Student: How does a nanobody grip a site that mixes greasy side chains, exposed backbone and charged arginines?

Tutor: That is the problem posed by the gas vesicle protein GvpO from an unclassified Cognatiyoonia, where a helix lies beside a strand. Every structure and outcome here is computed rather than measured.

Student: The target sequence is: MKHEANVQFKTAQKEVDAPSMLEAISAAKSAVSSMTGQSVDAIVECKRRDGNDWSVSIDVIESHARLGDNDLLATYLVEIGSSGEVVGFCRLRRYHREDRDG

The starting nanobody is: QVQLVESGGGSVQAGGSLRLSCAASGSISSFDIVAWFRQAPGKGREGVAVIKNGRPRYDAVKGRFTISQDNAKNTLYLQMNSLKPEDTAMYYCAATRERGSDPDSDREEFEVYWGQGTQVTVSS

The two are predicted to dock like this:
């Protein structure tokens, strides 16, 4: 059951079988990486929405700091539908890594 | 709104080739990003190849796949060579663009469109 949420088996994604949390995170990471061309830094949040959809917030590195670790990050909100597809895609904010602690 | 329709999937032996097509009902050049994704059984949907602002990028298929776009035909292509059993998946065409409310904003909404998928099966 490592890669499956609460469902016992995977069936075809275009049917009624909803993605697990891990599948939703995987889909969201792949979508953000592919669509932005930027490296994923962290999964910020993953919430099940009403029904079978997932909402995944992901930080990417928008630009690397010239020195040290204070990179500019961007937070993307990705909504994953019942077939594992991206149904929503939004950049929410940009901020520097050290601002995360504050 | 915009419809994307994939074709060209099928069964092929390892080492073979397939060419996928994705026909768009509207102008494909209106999108900031067009891409091929795939989803294997028991896995999430992953990006395979993308064109962003006219430049292709590849995520999973190191040198074996080529993405291309024909704006006159409103069609996105994926040429798949040296196919392996691990390439077996449903392949989806995707297109996104900014809603364009404020290009300098830290917040940006994107429109996302998907095709229905076309199955690629690679036997060993």

Numbering is sequential, with no antibody scheme. Each variant mutates the binder's best design so far, the incumbent. In CDR3, F110 pairs backbones with target F89 and packs against it. Is predicted binding better after F110V?

Tutor: No, far worse. No convincing pose emerges. Valine can offer the same backbone hydrogen bonds, so the missing ring probably matters.

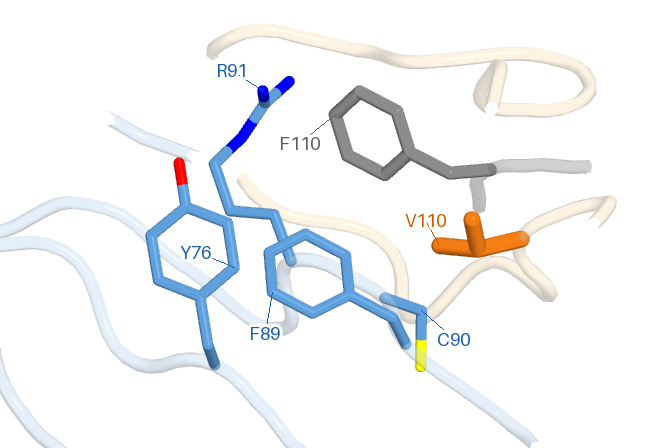
F110V near target Y76, F89, C90 and R91, with the old side chain gray, the new one orange and the target blue. These views use one predicted model apiece and draw its polar contacts as dashes; the description keeps to bonds found in a majority of the models.

Student: R57 in CDR2 grazes target G37, and R107 in CDR3 lies against target C90 and L92. Good or bad for predicted binding: R57T+R107V?

Tutor: Good, and both are kept. T57 makes no lasting contact, while V107 rests on target L92. Shedding positive charge may suit this arginine-rich target, though neither mutation is isolated.

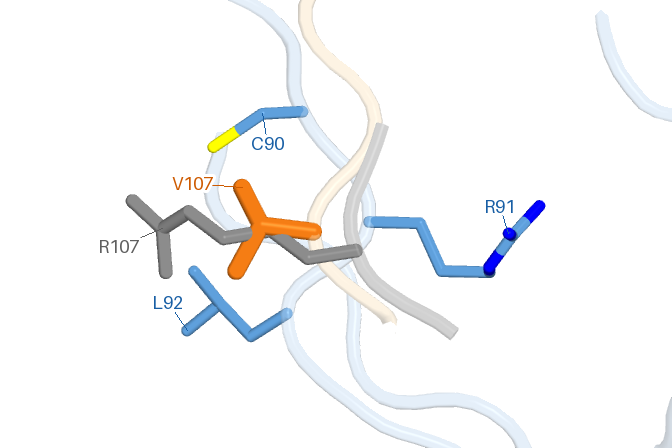
R107V beside target C90, R91 and L92.

Student: K52 in CDR2 brushes target M35 and T36, and F110 now packs against target C90 too. Does K52I+F110L weaken or strengthen modelled binding?

Tutor: It weakens it greatly, leaving no reliable pose. Leucine may be no substitute for the ring, but K52I could also contribute.

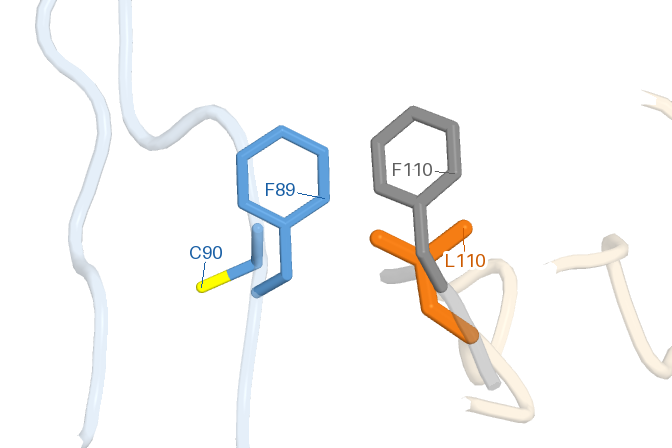
F110L near target F89 and C90, with the variant laid onto the earlier pose.

Student: E108 in CDR3 holds target R91 through backbone pairing and a salt bridge. Does K52W+E108Q cost us any predicted binding?

Tutor: Yes, a great deal, and the pose is uncertain. Either tryptophan's bulk or the lost negative charge could be responsible.

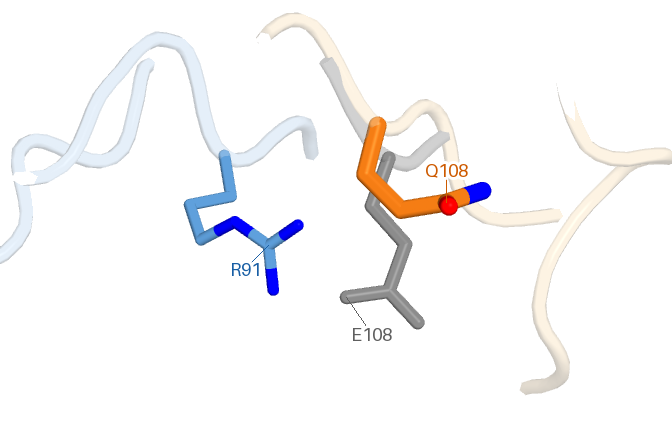
E108Q beside target R91.

Student: S101 in CDR3 has no stable contact. Is predicted binding better after S101Y?

Tutor: Better, yes, and it joins the incumbent. Y101 only skims target R91 and R94, but binder D106 gains salt bridges to both. The tyrosine may help by positioning the loop.

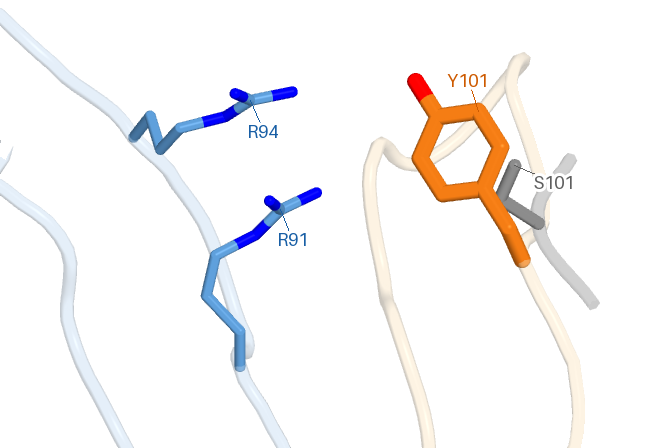
S101Y near target R91 and R94.

Student: Y58 in CDR2 rests on target S34, and E108 still bridges to target R91. Good or bad in the model: Y58S+E108Q?

Tutor: Bad. S58 loses the helix, and Q108 keeps the backbone pairing without the salt bridge. Either loss could matter.

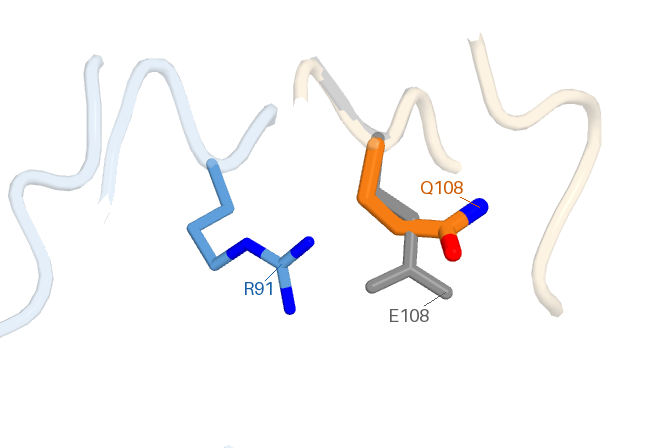
E108Q next to target R91.

Student: K52 now hydrogen-bonds to target T36's backbone, and E109 in CDR3 packs against target C90. Does K52N+Y58H+D106Q+E109W weaken or strengthen predicted binding?

Tutor: It weakens it severely. Several contacting residues change together, and with no dependable pose the cause stays open.

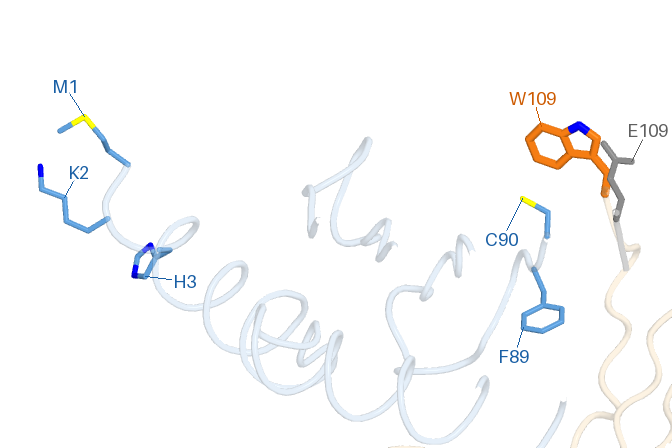
E109W near target F89, C90 and the N-terminal M1, K2 and H3.

Student: E111 in CDR3 has no regular partner, unlike Y58, D106 and F110. Does Y58F+D106M+F110Y+E111Q cost us any modelled binding?

Tutor: Yes, a lot. F58 and Y110 preserve their contacts, and Q111 brushes target V87. M106 loses both salt bridges, making it the likeliest cause.

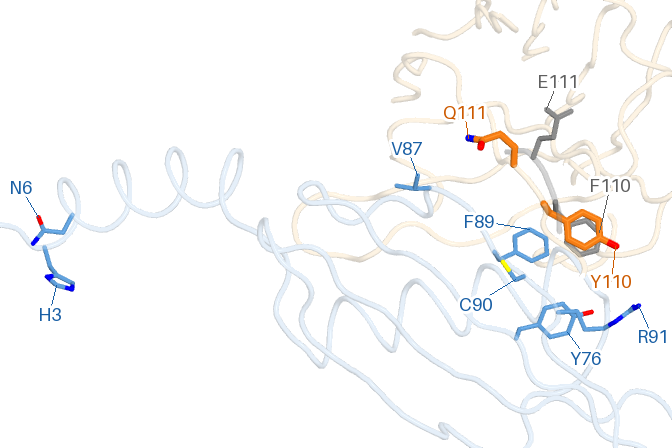
F110Y and E111Q near target Y76, V87, F89, C90 and R91.

Student: Y101 skims the target arginines that D106 bridges. Is predicted binding better after Y101L+D106S?

Tutor: No, it's worse. L101 loses touch and S106 only grazes target R91. Neutral serine presumably cannot replace a carboxylate, though the tyrosine is gone too.

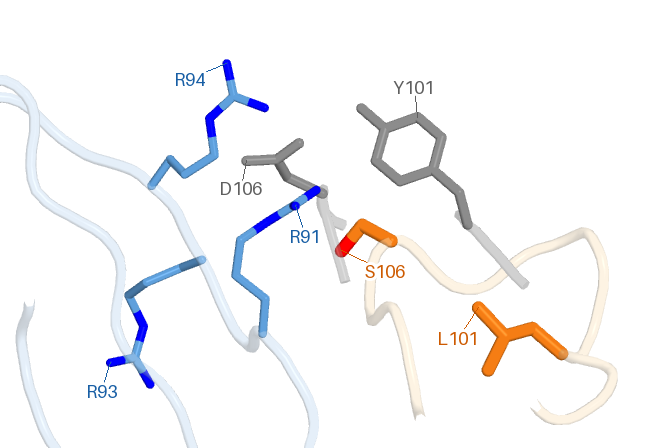
D106S and Y101L near target R91, R93 and R94.

Student: R55 in CDR2 has no steady partner. In CDR3, T96 grazes target M35, S105 grazes target L92, and E109 meets target C90. Good or bad for predicted binding: R55K+T96V+S105T+E109I?

Tutor: Good, and all four carry forward. V96 packs against target M35 and I109 against C90, while K55 and T105 change little. Greasier side chains plausibly suit those sulfur-bearing neighbors, but the credit is shared.

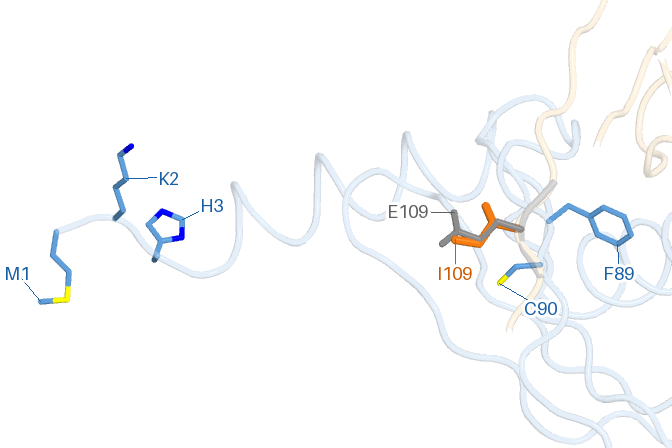
E109I near target F89, C90, M1, K2 and H3.

Student: Take those newly packed positions, along with Y58 on the helix and D106 on the arginines. Does Y58T+V96M+D106E+I109M weaken or strengthen modelled binding?

Tutor: It weakens it sharply. Both methionines pack, but T58 loses target S34, and E106 forms neither salt bridge. Keeping the charge seems insufficient when the side chain lengthens.

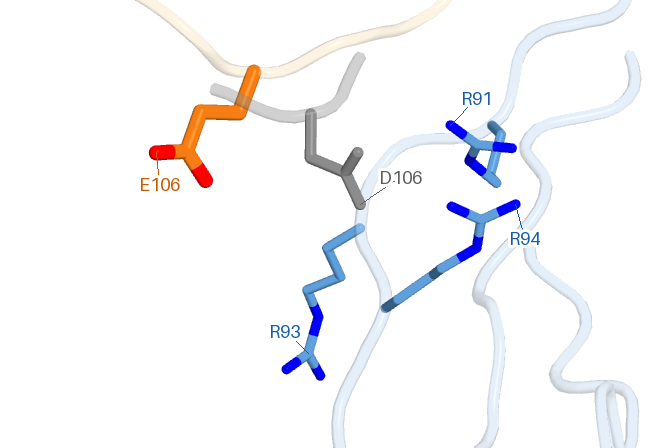
D106E near target R91, R93 and R94.

Student: Y58 and V96 touch the target helix at S34 and M35. Does Y58N+V96A cost us any predicted binding?

Tutor: Yes, heavily. Neither replacement holds its contact, probably because both are too short.

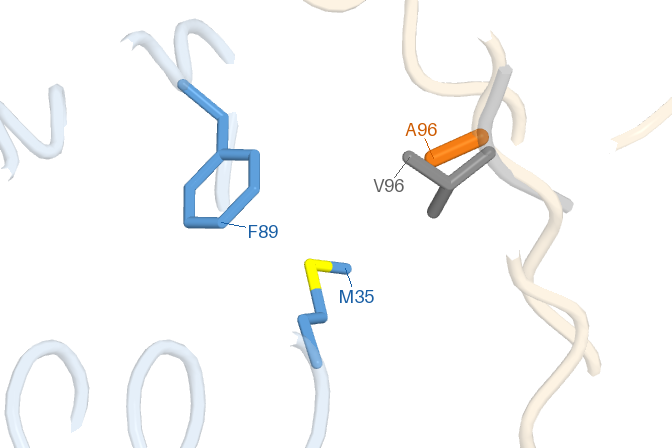
V96A near target M35 and F89.

Student: T57 has no lasting contact, Y101 and D106 face the target arginines, and V107 sits on target L92. Is predicted binding better after T57V+Y101D+D106G+V107M?

Tutor: No, much worse. M107 still meets target L92, but V57, D101 and G106 make no stable contact. An aspartate at 101 apparently cannot stand in for the one at 106.

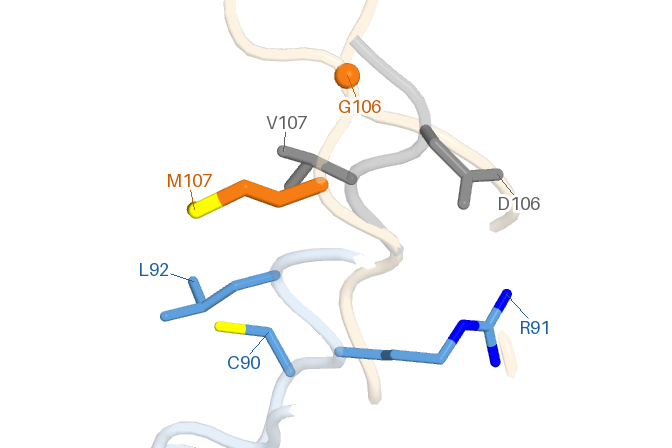
D106G and V107M near target C90, R91 and L92, with the old binder laid onto the new pose.

Student: V50 in CDR2 shares target S34 with Y58, V96 meets target M35, and T105 brushes target L92. Good or bad in the model: V50T+Y58L+V96M+T105V?

Tutor: Very bad. Yet T50 adds a hydrogen bond to target S34's backbone, L58 still packs, and M96 also reaches target F89. The contacts don't explain this loss.

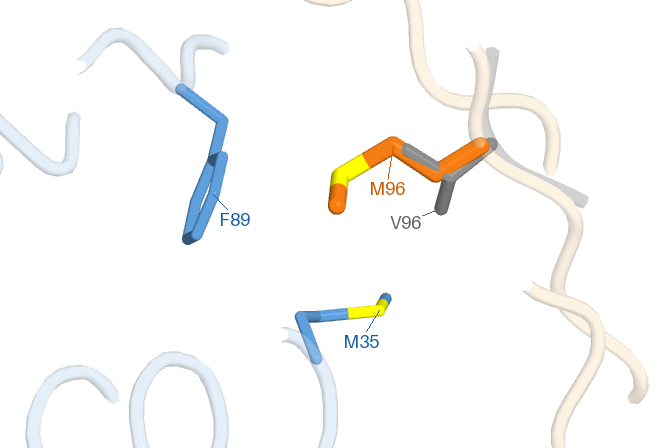
V96M beside target M35 and F89.

Student: The incumbent's Y58 still rests on target S34. Does Y58N alone weaken or strengthen predicted binding?

Tutor: It weakens it. N58 loses that contact, so the ring's packing probably helps. The drop is smaller than with Y58N+V96A, implying that V96 contributes too.

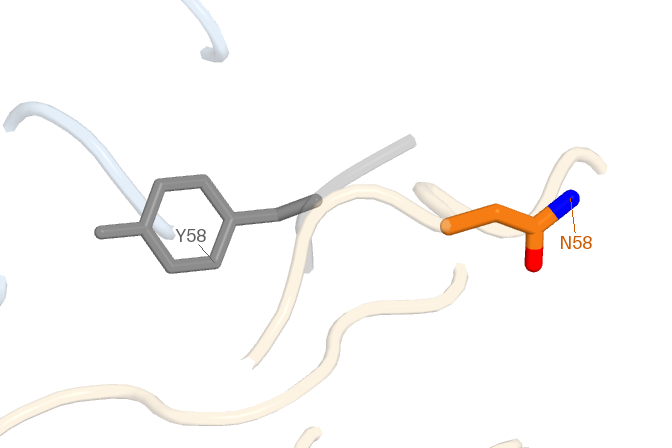
Y58N, with the old binder laid onto the new pose and no target residue close enough to draw.

Student: F110 still lies along target F89. Does F110Y alone cost us any modelled binding?

Tutor: No cost; it stays about level, and the incumbent stands. Y110 keeps the pairing and packing, which supports a preference for an aromatic ring.

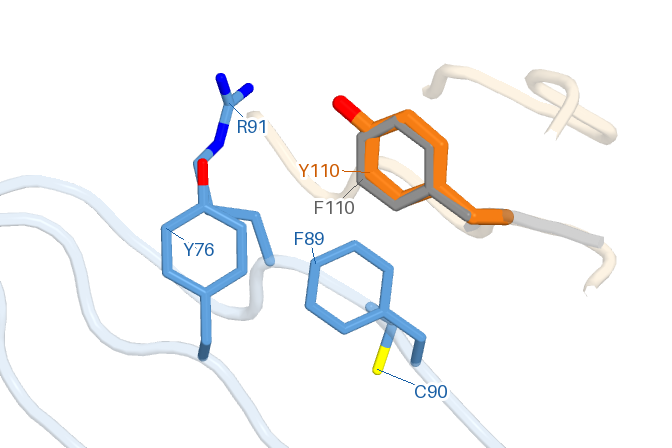
F110Y near target Y76, F89, C90 and R91.

Student: In CDR3, E98 has no steady contact and V112 lightly touches target V86 and F89. Is predicted binding better after E98R+V112W?

Tutor: Better, yes, and both stay. W112 spans target A31, M35, V86 and F89, although binder V96 loses its packing on M35. R98 finds no partner, so the indole linking helix and strand is the likelier reason, though it isn't isolated.

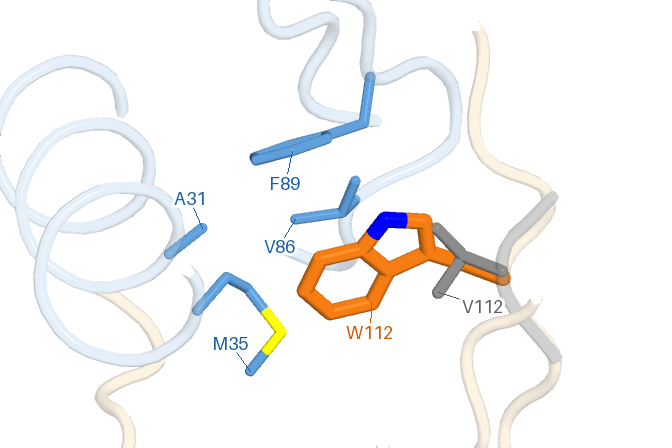
V112W among target A31, M35, V86 and F89.

Student: W112 covers that patch, and E108 bridges to target R91. Good or bad for predicted binding: E108D+W112L?

Tutor: Very bad. D108 keeps the backbone pairing but loses the salt bridge, and L112 touches target V86, G88 and F89 but not the helix. Both may be too short.

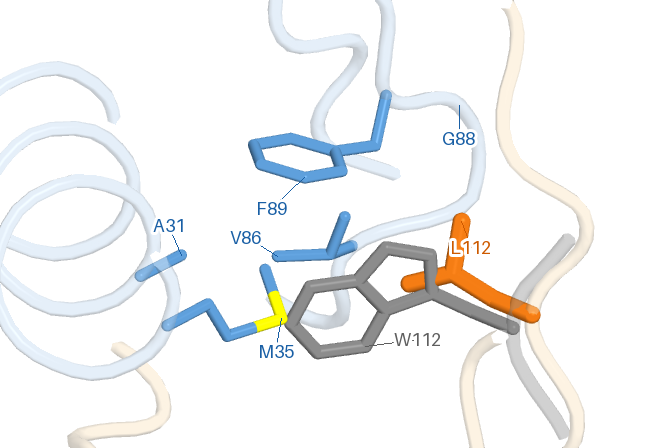
W112L near target A31, M35, V86, G88 and F89.

Student: Binder A35 in CDR1 grazes target M35, while Y58, D106 and F110 keep their usual partners. Does A35I+Y58D+D106A+F110M weaken or strengthen modelled binding?

Tutor: It weakens it drastically, with no trustworthy pose. Two rings and a carboxylate go at once, so no single mutation can be blamed.

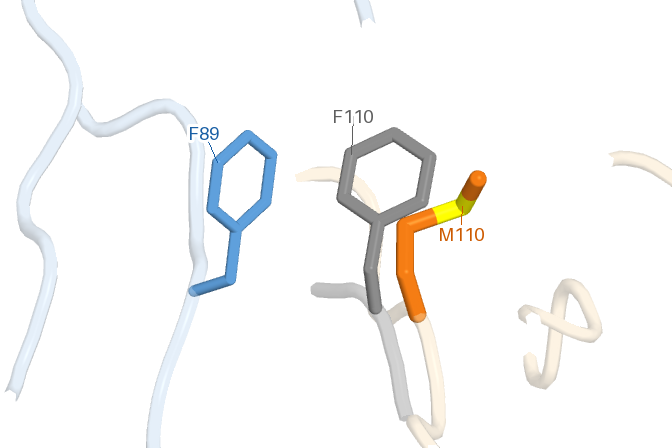
F110M near target F89, with the variant laid onto the earlier pose.

Student: Which design comes out best?

Tutor: The one carrying R55K+R57T+T96V+E98R+S101Y+S105T+R107V+E109I+V112W. Its predicted interface is confident and ranks far above the start.

Its sequence is: QVQLVESGGGSVQAGGSLRLSCAASGSISSFDIVAWFRQAPGKGREGVAVIKNGKPTYDAVKGRFTISQDNAKNTLYLQMNSLKPEDTAMYYCAAVRRRGYDPDTDVEIFEWYWGQGTQVTVSS

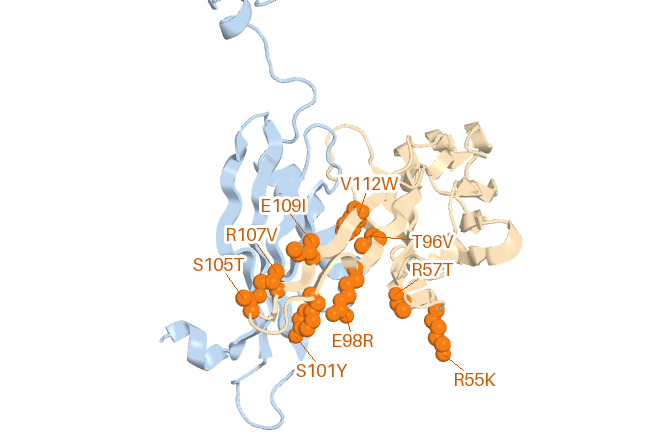
The final complex, with the target pale blue, the binder pale orange and side chains that differ from the start as orange spheres.

Student: So what does this target want from a binder?

Tutor: The predictions favor a CDR3 that pairs with the target strand at F89 and R91, with an aromatic at binder 110. They favor D106 and E108 facing the target arginines, supported by Y101, although neither acid is tested alone. Hydrophobic V107 and I109 cover target L92 and C90, and W112 links strand to helix.

Against that helix, the predictions favor Y58 and V96, alongside the binder's unchanged I33, F37 and V50. Framework R45 and W114 hold the target loop from S83 to V86. Avoid losing the rings at 58, 110 or 112, neutralizing or resizing the two acids, or shrinking 96. Be cautious with K52 too, since every variant replacing it loses its predicted pose, though always alongside other mutations.